# Reading a minibinder's interface with a DUF465 protein

The target was a DUF465 domain-containing protein from an Acidimicrobiia bacterium. Its binding site lay along helical stretches near the two ends of the chain, where leucines sat among charged and polar side chains.

Target sequence: MGRREQQLLAINDRLAGISEDERLLAEELSFHRSLADDAARDAAVYDDPIERENAAMTAGDVRRAERRLGKLADKRQKLETKRARLLEKLV

The binder was an 88-residue miniprotein that faced this site with its first and third helices.

Starting binder sequence: MTAGEKATLNVMISAVERLLALVEKFAKKMDPDIVKSLKERLESVRGQTKELKKSKEPDAVVDKKIPAIQVDLLATVAELKEELAKIS

Modelled complex:
């Protein structure tokens, strides 16, 4: 098996891993968004330092998960570009 | 379908067209049964790739189908390269 063919197979394996990570992260993000919504409502109802801290913490979790999803999308884009270039060089 | 997936499918179709032309160029120097087999495999890859490109499948489904088609393409390329080496 040639070097180019090995690189293509490896890229496909890495993309499959990214797809699974994206799926799991999307579920995590949905959960974080639900918690952040609840915490924001509680902080609006109760003028309490604990509720404000919980709202801040859960909002941060959402932003971190969104940032992680963006990094996965960037990594996917780079791998897909490389795959297309390698396929152009077949034969 | 993502832009990257579309680009990959377009490149796969172009590669198949080039490989079919290569098979035709050297057909007379190769075993006729092998020529027929290579053409059938390449035509199948082309058909699957074009059908996936036309499909309205979710991005995740397209993402899973591309590697399967690509494996068939790479196996066919390997066989063609082996046959061309026998001619030289």
């Amino acid at each position: 098996m040639g070097r180019r063919e090995q690189q293509l197979l490896a890229i496909n394996d890495r993309l499959a891993g990214i797809s699974e990570d994206e799926r799991l992260l999307a579920e995590e993000l949905s959960f974080h968004r639900s918690l952040a919504d609840d915490a924001a409502r509680d902080a609006a109802v109760y003028d309490d330092p604990i509720e404000r801290e919980n709202a801040a913490m859960t909002a941060g979790d959402v932003r971190r998960a969104e940032r992680r999803l963006g990094k996965l999308a960037d990594k996917r884009q780079k791998l897909e570009t490389k795959r297309a270039r390698l396929l152009e060089k077949l034969v | 379908m993502t832009a990257g997936e579309k680009a990959t499918l377009n490149v796969m179709i172009s590669a198949v067209e080039r490989l079919l032309a290569l098979v035709e160029k050297f057909a007379k120097k190769m075993d006729p049964d092998i020529v027929k087999s290579l053409k059938e495999r390449l035509e199948s890859v082309r058909g699957q790739t074009k059908e996936l490109k036309k499909s309205k499948e979710p991005d995740a489904v397209v993402d899973k189908k591309i590697p399967a088609i690509q494996v068939d393409l790479l196996a066919t390329v390997a066989e063609l390269k082996e046959e061309l080496a026998k001619i030289s």

All structures and binding effects here were computed predictions, so experiments might tell a different story. Each round made one or two substitutions in the current lead, the best design up to that point. Substitutions always refer to the binder.

## The target's C-terminal end

Round 1 made L73V, and the bottom line was poorer predicted binding. In the starting design, L73 on binder helix 3 rested against the target's L90. Valine is shorter and less comfortable in a helix, so it may have failed to span that gap. The variant could not be placed reliably on the target, which left this an inference.

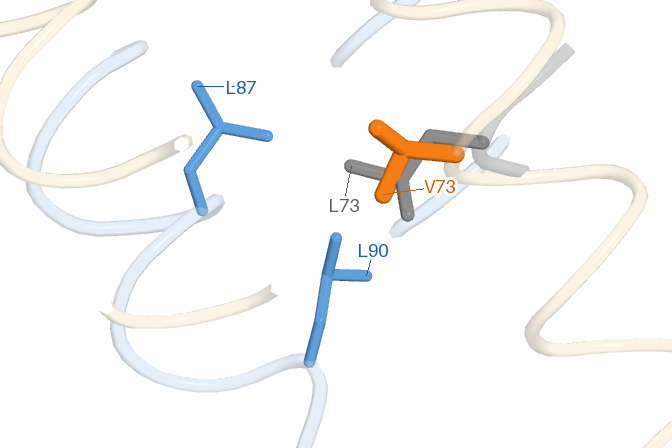
L73V beside target L87 and L90, with the old side chain in gray, the new one in orange and target residues in blue. Each close-up shows one of several predicted models, with close polar atoms joined by dashes; the description keeps to bonds found in a majority of the models.

Round 2 tried T8E/A15L on helix 1, and with this pair present, the binder's hold was predicted to loosen. Binder T8 had leaned on target R83 and hydrogen-bonded to it, while binder A15 only grazed target L87. No dependable bound structure emerged. Glutamate might have been repelled by the target's nearby E80, or leucine might have crowded L87, but the effects could not be separated.

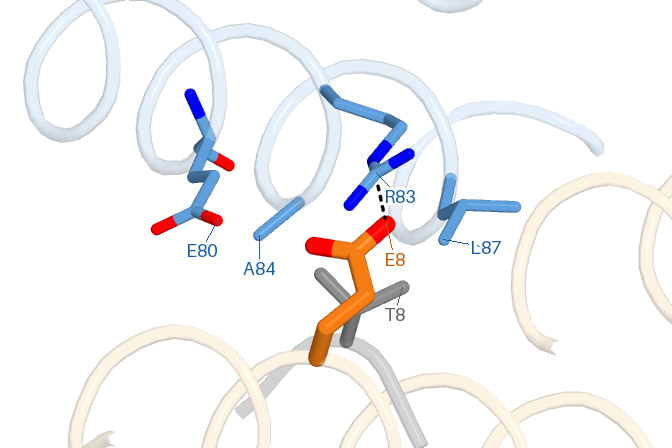
T8E shown with target E80, R83, A84 and L87.

In round 3, the L73A variant's predicted affinity sank below that of the starting design, which remained the current lead. Again the binder's placement was uncertain. Alanine has even less reach toward target L90 than valine, so both results suggested that position 73 needed leucine's length.

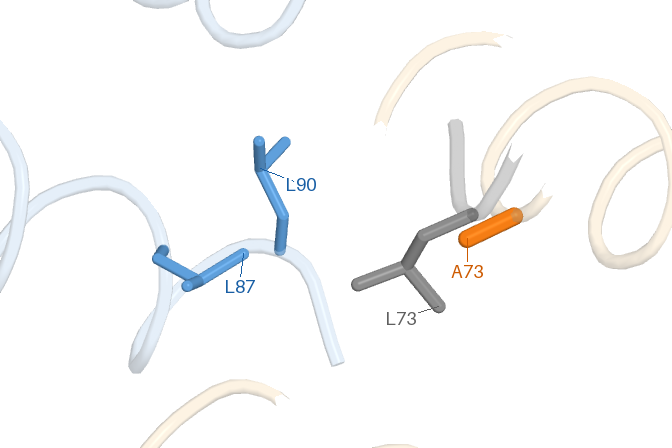
L73A next to target L87 and L90.

Round 4 made V11A, and the verdict was a large improvement in predicted binding. Valine on helix 1 had sat against target A84, L87 and E88, and alanine kept the same neighbors. Elsewhere, binder R18 gained a hydrogen bond to the backbone of target L87 and a salt bridge with E88, and binder L74 reached target L9, although binder Q70 lost touch with L87.

The smaller side chain probably let the helices settle closer together, showing how removing atoms can improve a fit. The V11A design became the current lead.

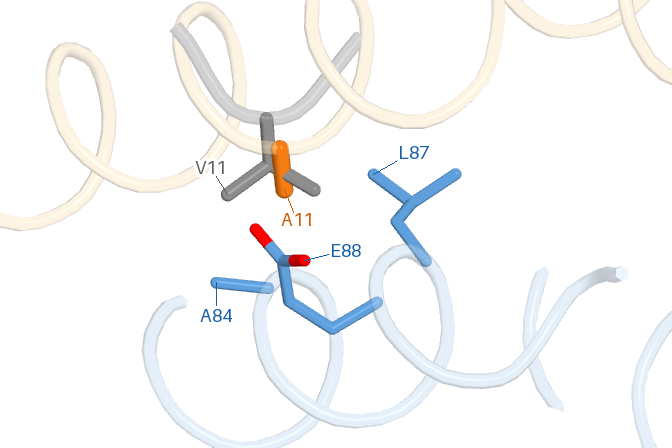
V11A among target A84, L87 and E88.

With L19Y in place in round 5, the modelled grip weakened. Binder L19, on helix 1, had touched the target's terminal V91. Tyrosine touched both L90 and V91 and hydrogen-bonded to the V91 backbone. However, binder L73 and V77 came away from target L90, and binder L74 from target L9. The ring apparently made its own contacts at the expense of helix 3.

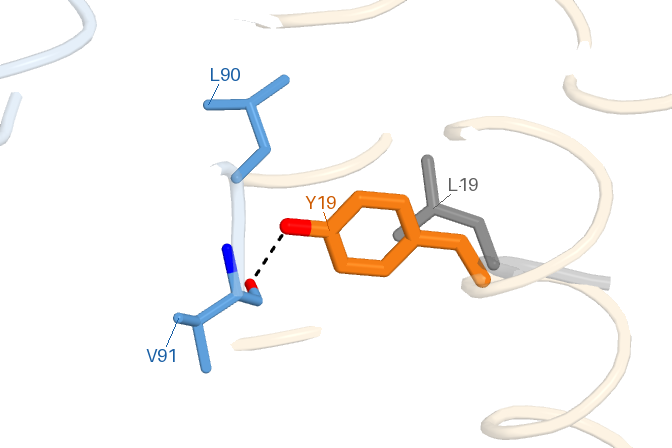
L19Y alongside target L90 and V91.

Round 6 combined A7L/A11R, and computed affinity fell below the current lead's. Leucine at binder position 7 turned a glancing contact with target A84 into a fuller one. Arginine at 11 kept alanine's neighbors, bonded to the A84 backbone and formed a salt bridge with target E88, while binder R18 lost its own bridge to E88. Competition for that glutamate, or bulk in a tight spot, could explain the result, though neither substitution was tested alone.

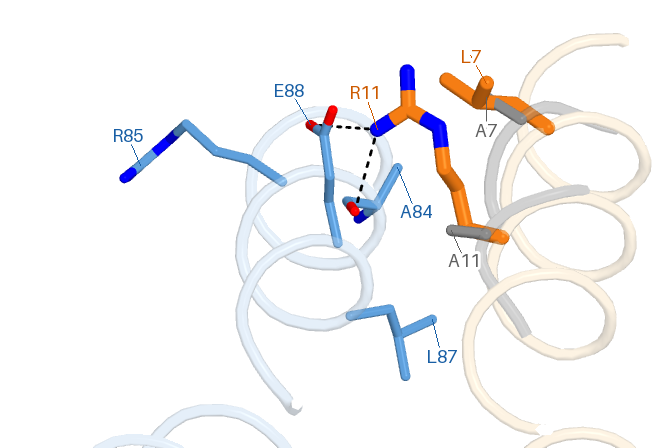
A7L/A11R with target A84, R85, L87 and E88.

## The two ends of the interface

The bottom line on round 7's L19A/P67S was essentially unchanged predicted binding, and the current lead stayed. Alanine still reached target V91, and serine on helix 3 lay against target N12 as proline had. Binder D63 traded its links to target S19 and R76 for a salt bridge with R83. Both substituted positions seemed to accept small side chains, at least together.

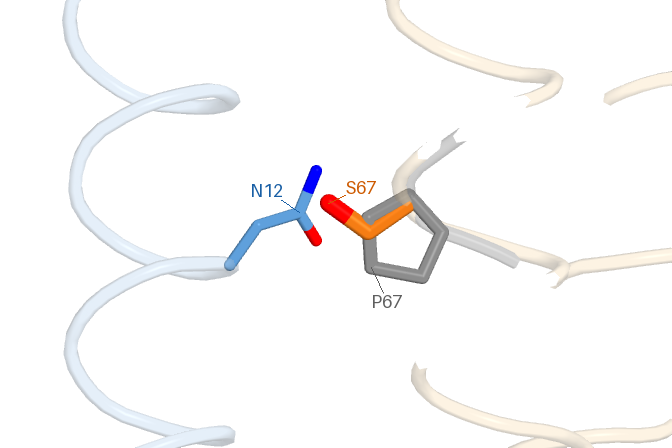
P67S beside target N12.

Round 8 introduced R18K/D63E, with which the binder's hold was expected to stay about the same. Binder R18 had bonded to the backbone of target L87 and E88 and paired with E88's charge, whereas lysine simply lay against V91. On helix 3, glutamate at 63 left target S19 and R76 for L15 and a salt bridge with R83. Both substitutions preserved charge, which may be why so much rearrangement mattered so little. Neither was kept.

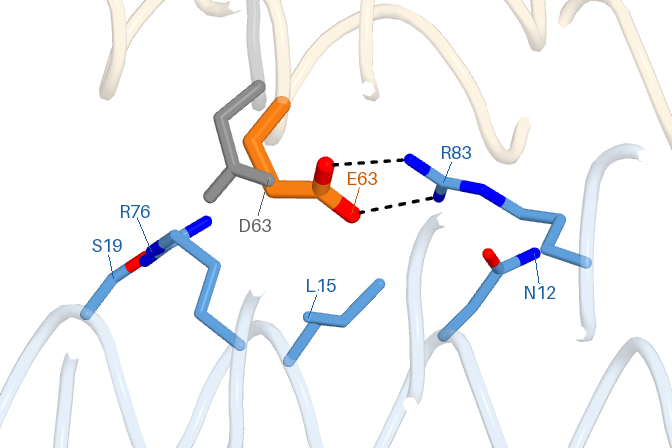
D63E with target N12, L15, S19, R76 and R83.

In round 9, the L19M/L73G variant's predicted affinity dropped below the current lead's. Methionine maintained the contact with target V91, but glycine had no side chain to offer target L90, and the neighboring binder L74 lost target L8. Glycine also tends to destabilize helices. The result fitted the earlier losses from shortening position 73, although a contribution from methionine could not be excluded.

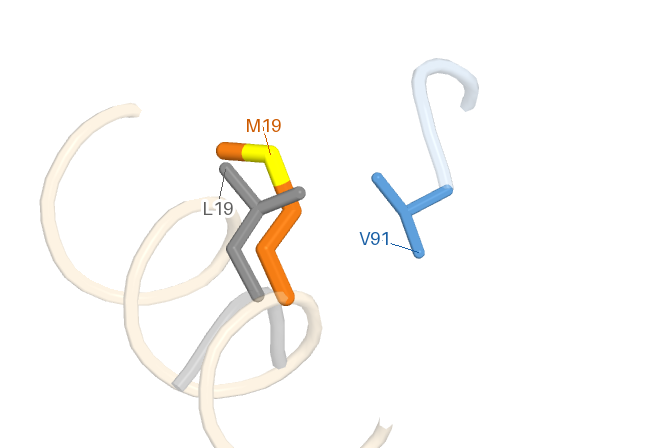
L19M next to target V91.

Round 10 tested R18M alone, and the upshot was far poorer predicted binding. Methionine rested on target V91, giving up arginine's backbone hydrogen bonds and its salt bridge with target E88. Lysine had lost those same interactions in round 8 with little consequence, albeit alongside another substitution. The likelier distinction was therefore positive charge, which would suit a region holding both E88 and the target's terminal carboxylate.

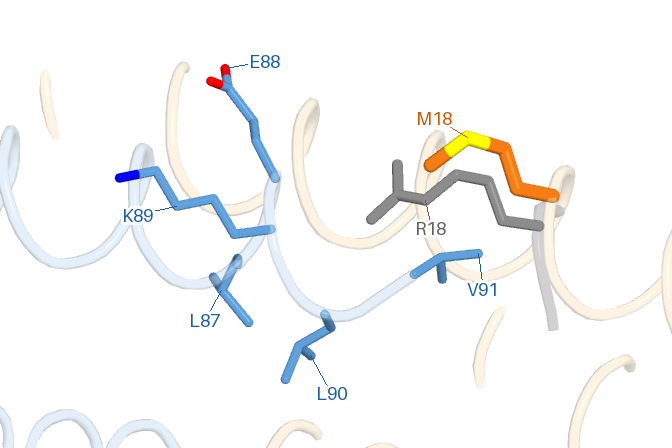
R18M shown with target L87, E88, K89, L90 and V91.

## Around the target's N12, R76 and E80

With E5P/N10G present in round 11, the binder's hold was predicted to loosen sharply. Binder E5 had sat near the like-charged target E80, which proline merely brushed. Binder N10 had scarcely met target E88, and glycine made no lasting contact. Binder D63 also exchanged its hydrogen bond to target S19 for a bridge with R83.

These modest shifts did not explain so large a loss. Proline and glycine are both poor helix formers, so damage to helix 1 itself was a plausible cause.

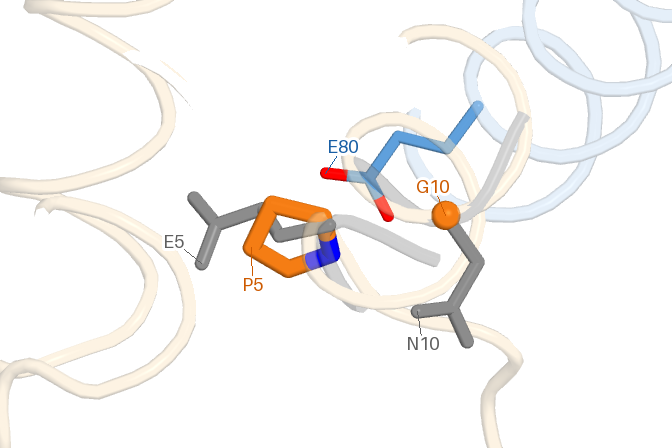
E5P/N10G shown with target E80.

Round 12 made P67L, and modelled affinity came in below the current lead's. Leucine touched target N12 just as proline had, so the contacts offered no explanation. Since serine had been tolerated here as part of a pair, the position may simply have preferred a compact side chain.

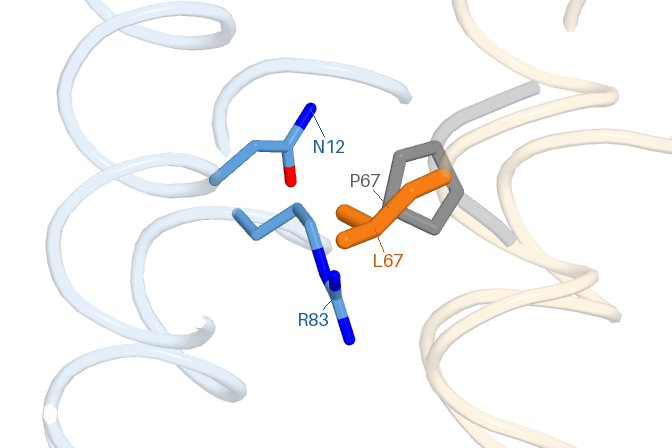
P67L with target N12 and R83.

For D63Q in round 13, the bottom line was no real change in predicted binding, and aspartate stayed. It had hydrogen-bonded to target S19 and formed a salt bridge with R76, but it also lay near the negative E80. Glutamine replaced all of this with a contact to target L15. Losing an attraction and a repulsion together may have roughly cancelled out.

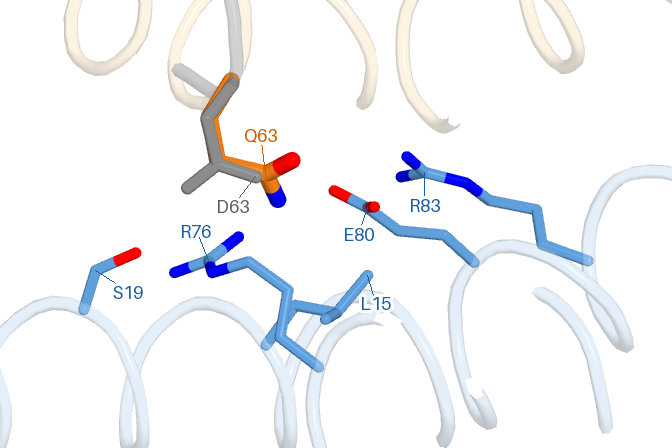
D63Q among target L15, S19, R76, E80 and R83.

## Helix 3 and the target's leucine patch

Round 14 brought in L19A/Q70M, and with both present, the predicted hold tightened. Binder Q70 had touched target L8 and hydrogen-bonded to N12. Methionine gave up that bond and lay across target L8, R83 and L87. Alanine at 19 kept its contact with target V91, which binder R18, L22 and V77 now reached as well.

A flexible, nonpolar side chain plausibly suited the space between the target's leucines, while alanine may have made room around V91. The neutral result with L19A in round 7 hinted that methionine mattered more, but no variant isolated it. Both substitutions joined V11A in the current lead.

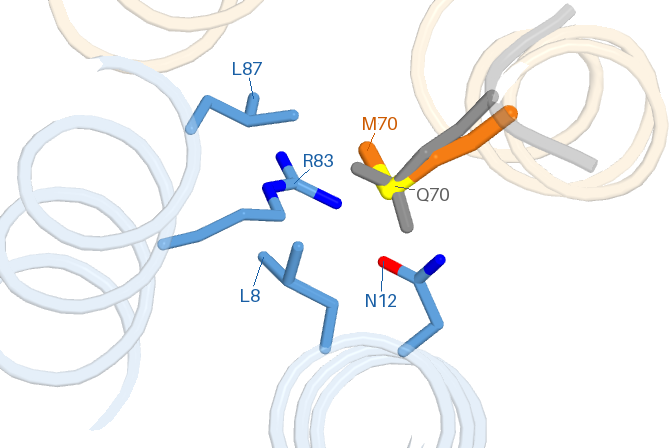
Q70M among target L8, N12, R83 and L87.

In round 15, the V71I/K81L variant's computed affinity stayed level with the current lead's, and the pair was set aside. Isoleucine at binder position 71 only skimmed target L9, as valine had. Leucine at 81 lost lysine's salt bridge with target E5 and its hydrogen bond to the L90 backbone. Those links probably added little, as is common at an interface's edge, where water competes for polar groups.

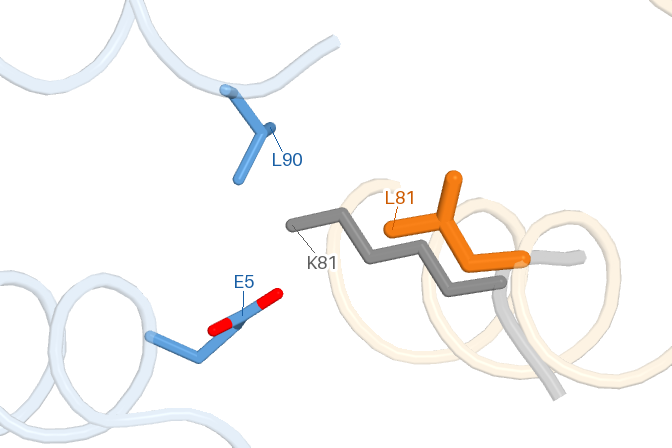
K81L shown with target E5 and L90.

Round 16 paired D63A/K81R, and the net result was predicted binding much as before. Arginine reproduced lysine's links to target E5 and L90. Alanine at binder position 63 had no stable partner, shedding the bonds to target S19 and R76 along with the repulsion from E80. This echoed round 13 in suggesting that the aspartate was dispensable. The current lead was unchanged.

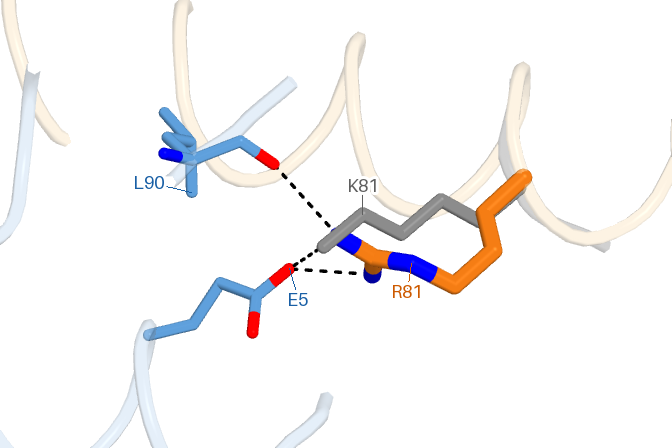
K81R beside target E5 and L90.

## The charged rim

Once E5Q/D59I was in place in round 17, the modelled grip strengthened. Glutamine at binder position 5 removed a negative charge near target E80 and lightly brushed R76, E80 and R83. On helix 3, D59 had made no consistent contact, and isoleucine just reached target R76. Nearby, binder T2 gained a hydrogen bond to target E80, binder D63 nestled against target S19, and binder I66 met target R83.

Removing acidic side chains may have eased this end of the binder toward E80, though the credit could not be divided between the substitutions. Both were carried into the current lead.

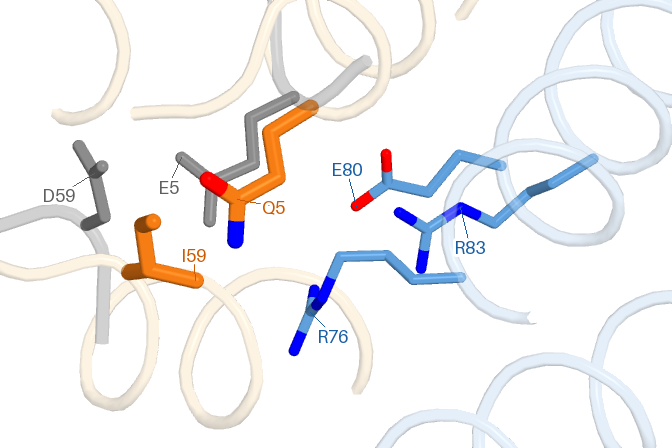
E5Q/D59I with target R76, E80 and R83.

Round 18 tested R18K alone, and predicted affinity remained on a par with the current lead's. Arginine had bonded to the backbone of target L87 and E88 and touched V91. Lysine kept the E88 bond and the V91 contact, while binder K81 lost its bridge to target E5. Set beside R18M, this supported the idea that positive charge mattered more than arginine's exact shape. Arginine was retained.

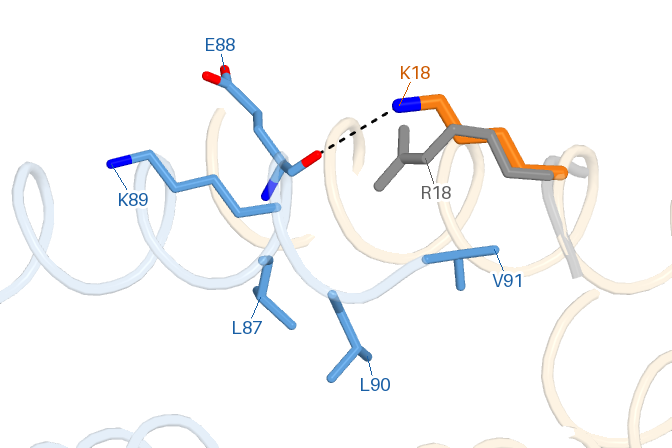
R18K alongside target L87, E88, K89, L90 and V91.

Round 19 made D63Y/K81A, and the bottom line was much poorer predicted binding. Tyrosine lay against target R76 and hydrogen-bonded to it, replacing aspartate's salt bridge there and its contacts with S19. Alanine at 81 dropped the links to target E5 and L90. Binder T2, I66 and M70 also lost their respective contacts with target E80, R83 and N12.

Earlier variants had tolerated glutamate, glutamine or alanine at 63 and leucine at 81. A bulky ring wedging the surfaces apart was thus the likelier cause, although it was not tested alone. The pair was not kept.

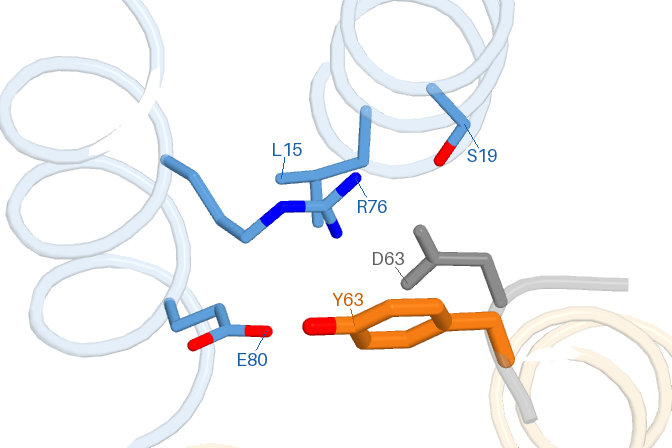
D63Y among target L15, S19, R76 and E80.

## The interface as a whole

The best design overall came from round 17 and carried E5Q/V11A/L19A/D59I/Q70M. Its predicted binding was far better than the starting design's.

Final binder sequence: MTAGQKATLNAMISAVERALALVEKFAKKMDPDIVKSLKERLESVRGQTKELKKSKEPIAVVDKKIPAIMVDLLATVAELKEELAKIS

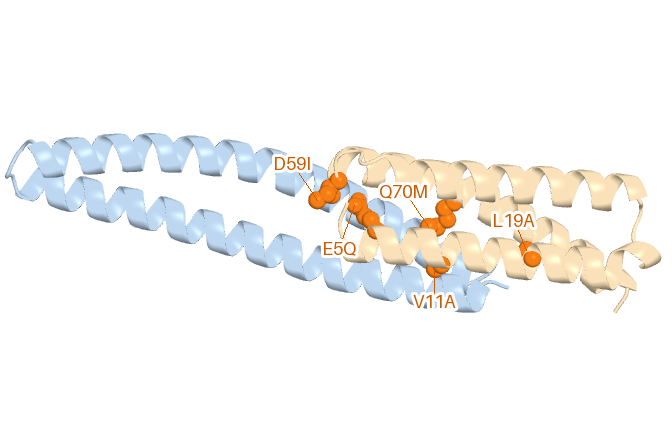
The whole final complex, with the target in pale blue, the binder in pale orange and side chains that differ from the start as orange spheres.

Against this target, the predictions favored a close, nonpolar fit over its L8, L87, L90 and V91. On binder helix 1, that meant a small alanine at 11 and a positive side chain, arginine or lysine, at 18. On helix 3, it meant a full-length leucine at 73, along with methionine at 70, which arrived together with alanine at 19. Binder T8, M12, L74 and V77 completed the modelled surface, though none was varied alone.

At the rim, the predictions favored less negative charge facing the target's R76 and E80 region, with glutamine at binder position 5 and isoleucine at 59 as a pair. Position 67 suited a compact residue, while 63 and 81 accepted several replacements despite their salt bridges.

The predictions disfavored shortening binder position 73, losing the charge at 18, and adding bulk at 11, 19 or 67. Paired substitutions also cautioned against an aromatic ring at 63 and against proline or glycine in helix 1. Several larger side chains made new contacts while displacing existing ones, so the predictions rewarded residues that let both binder helices stay seated on the target.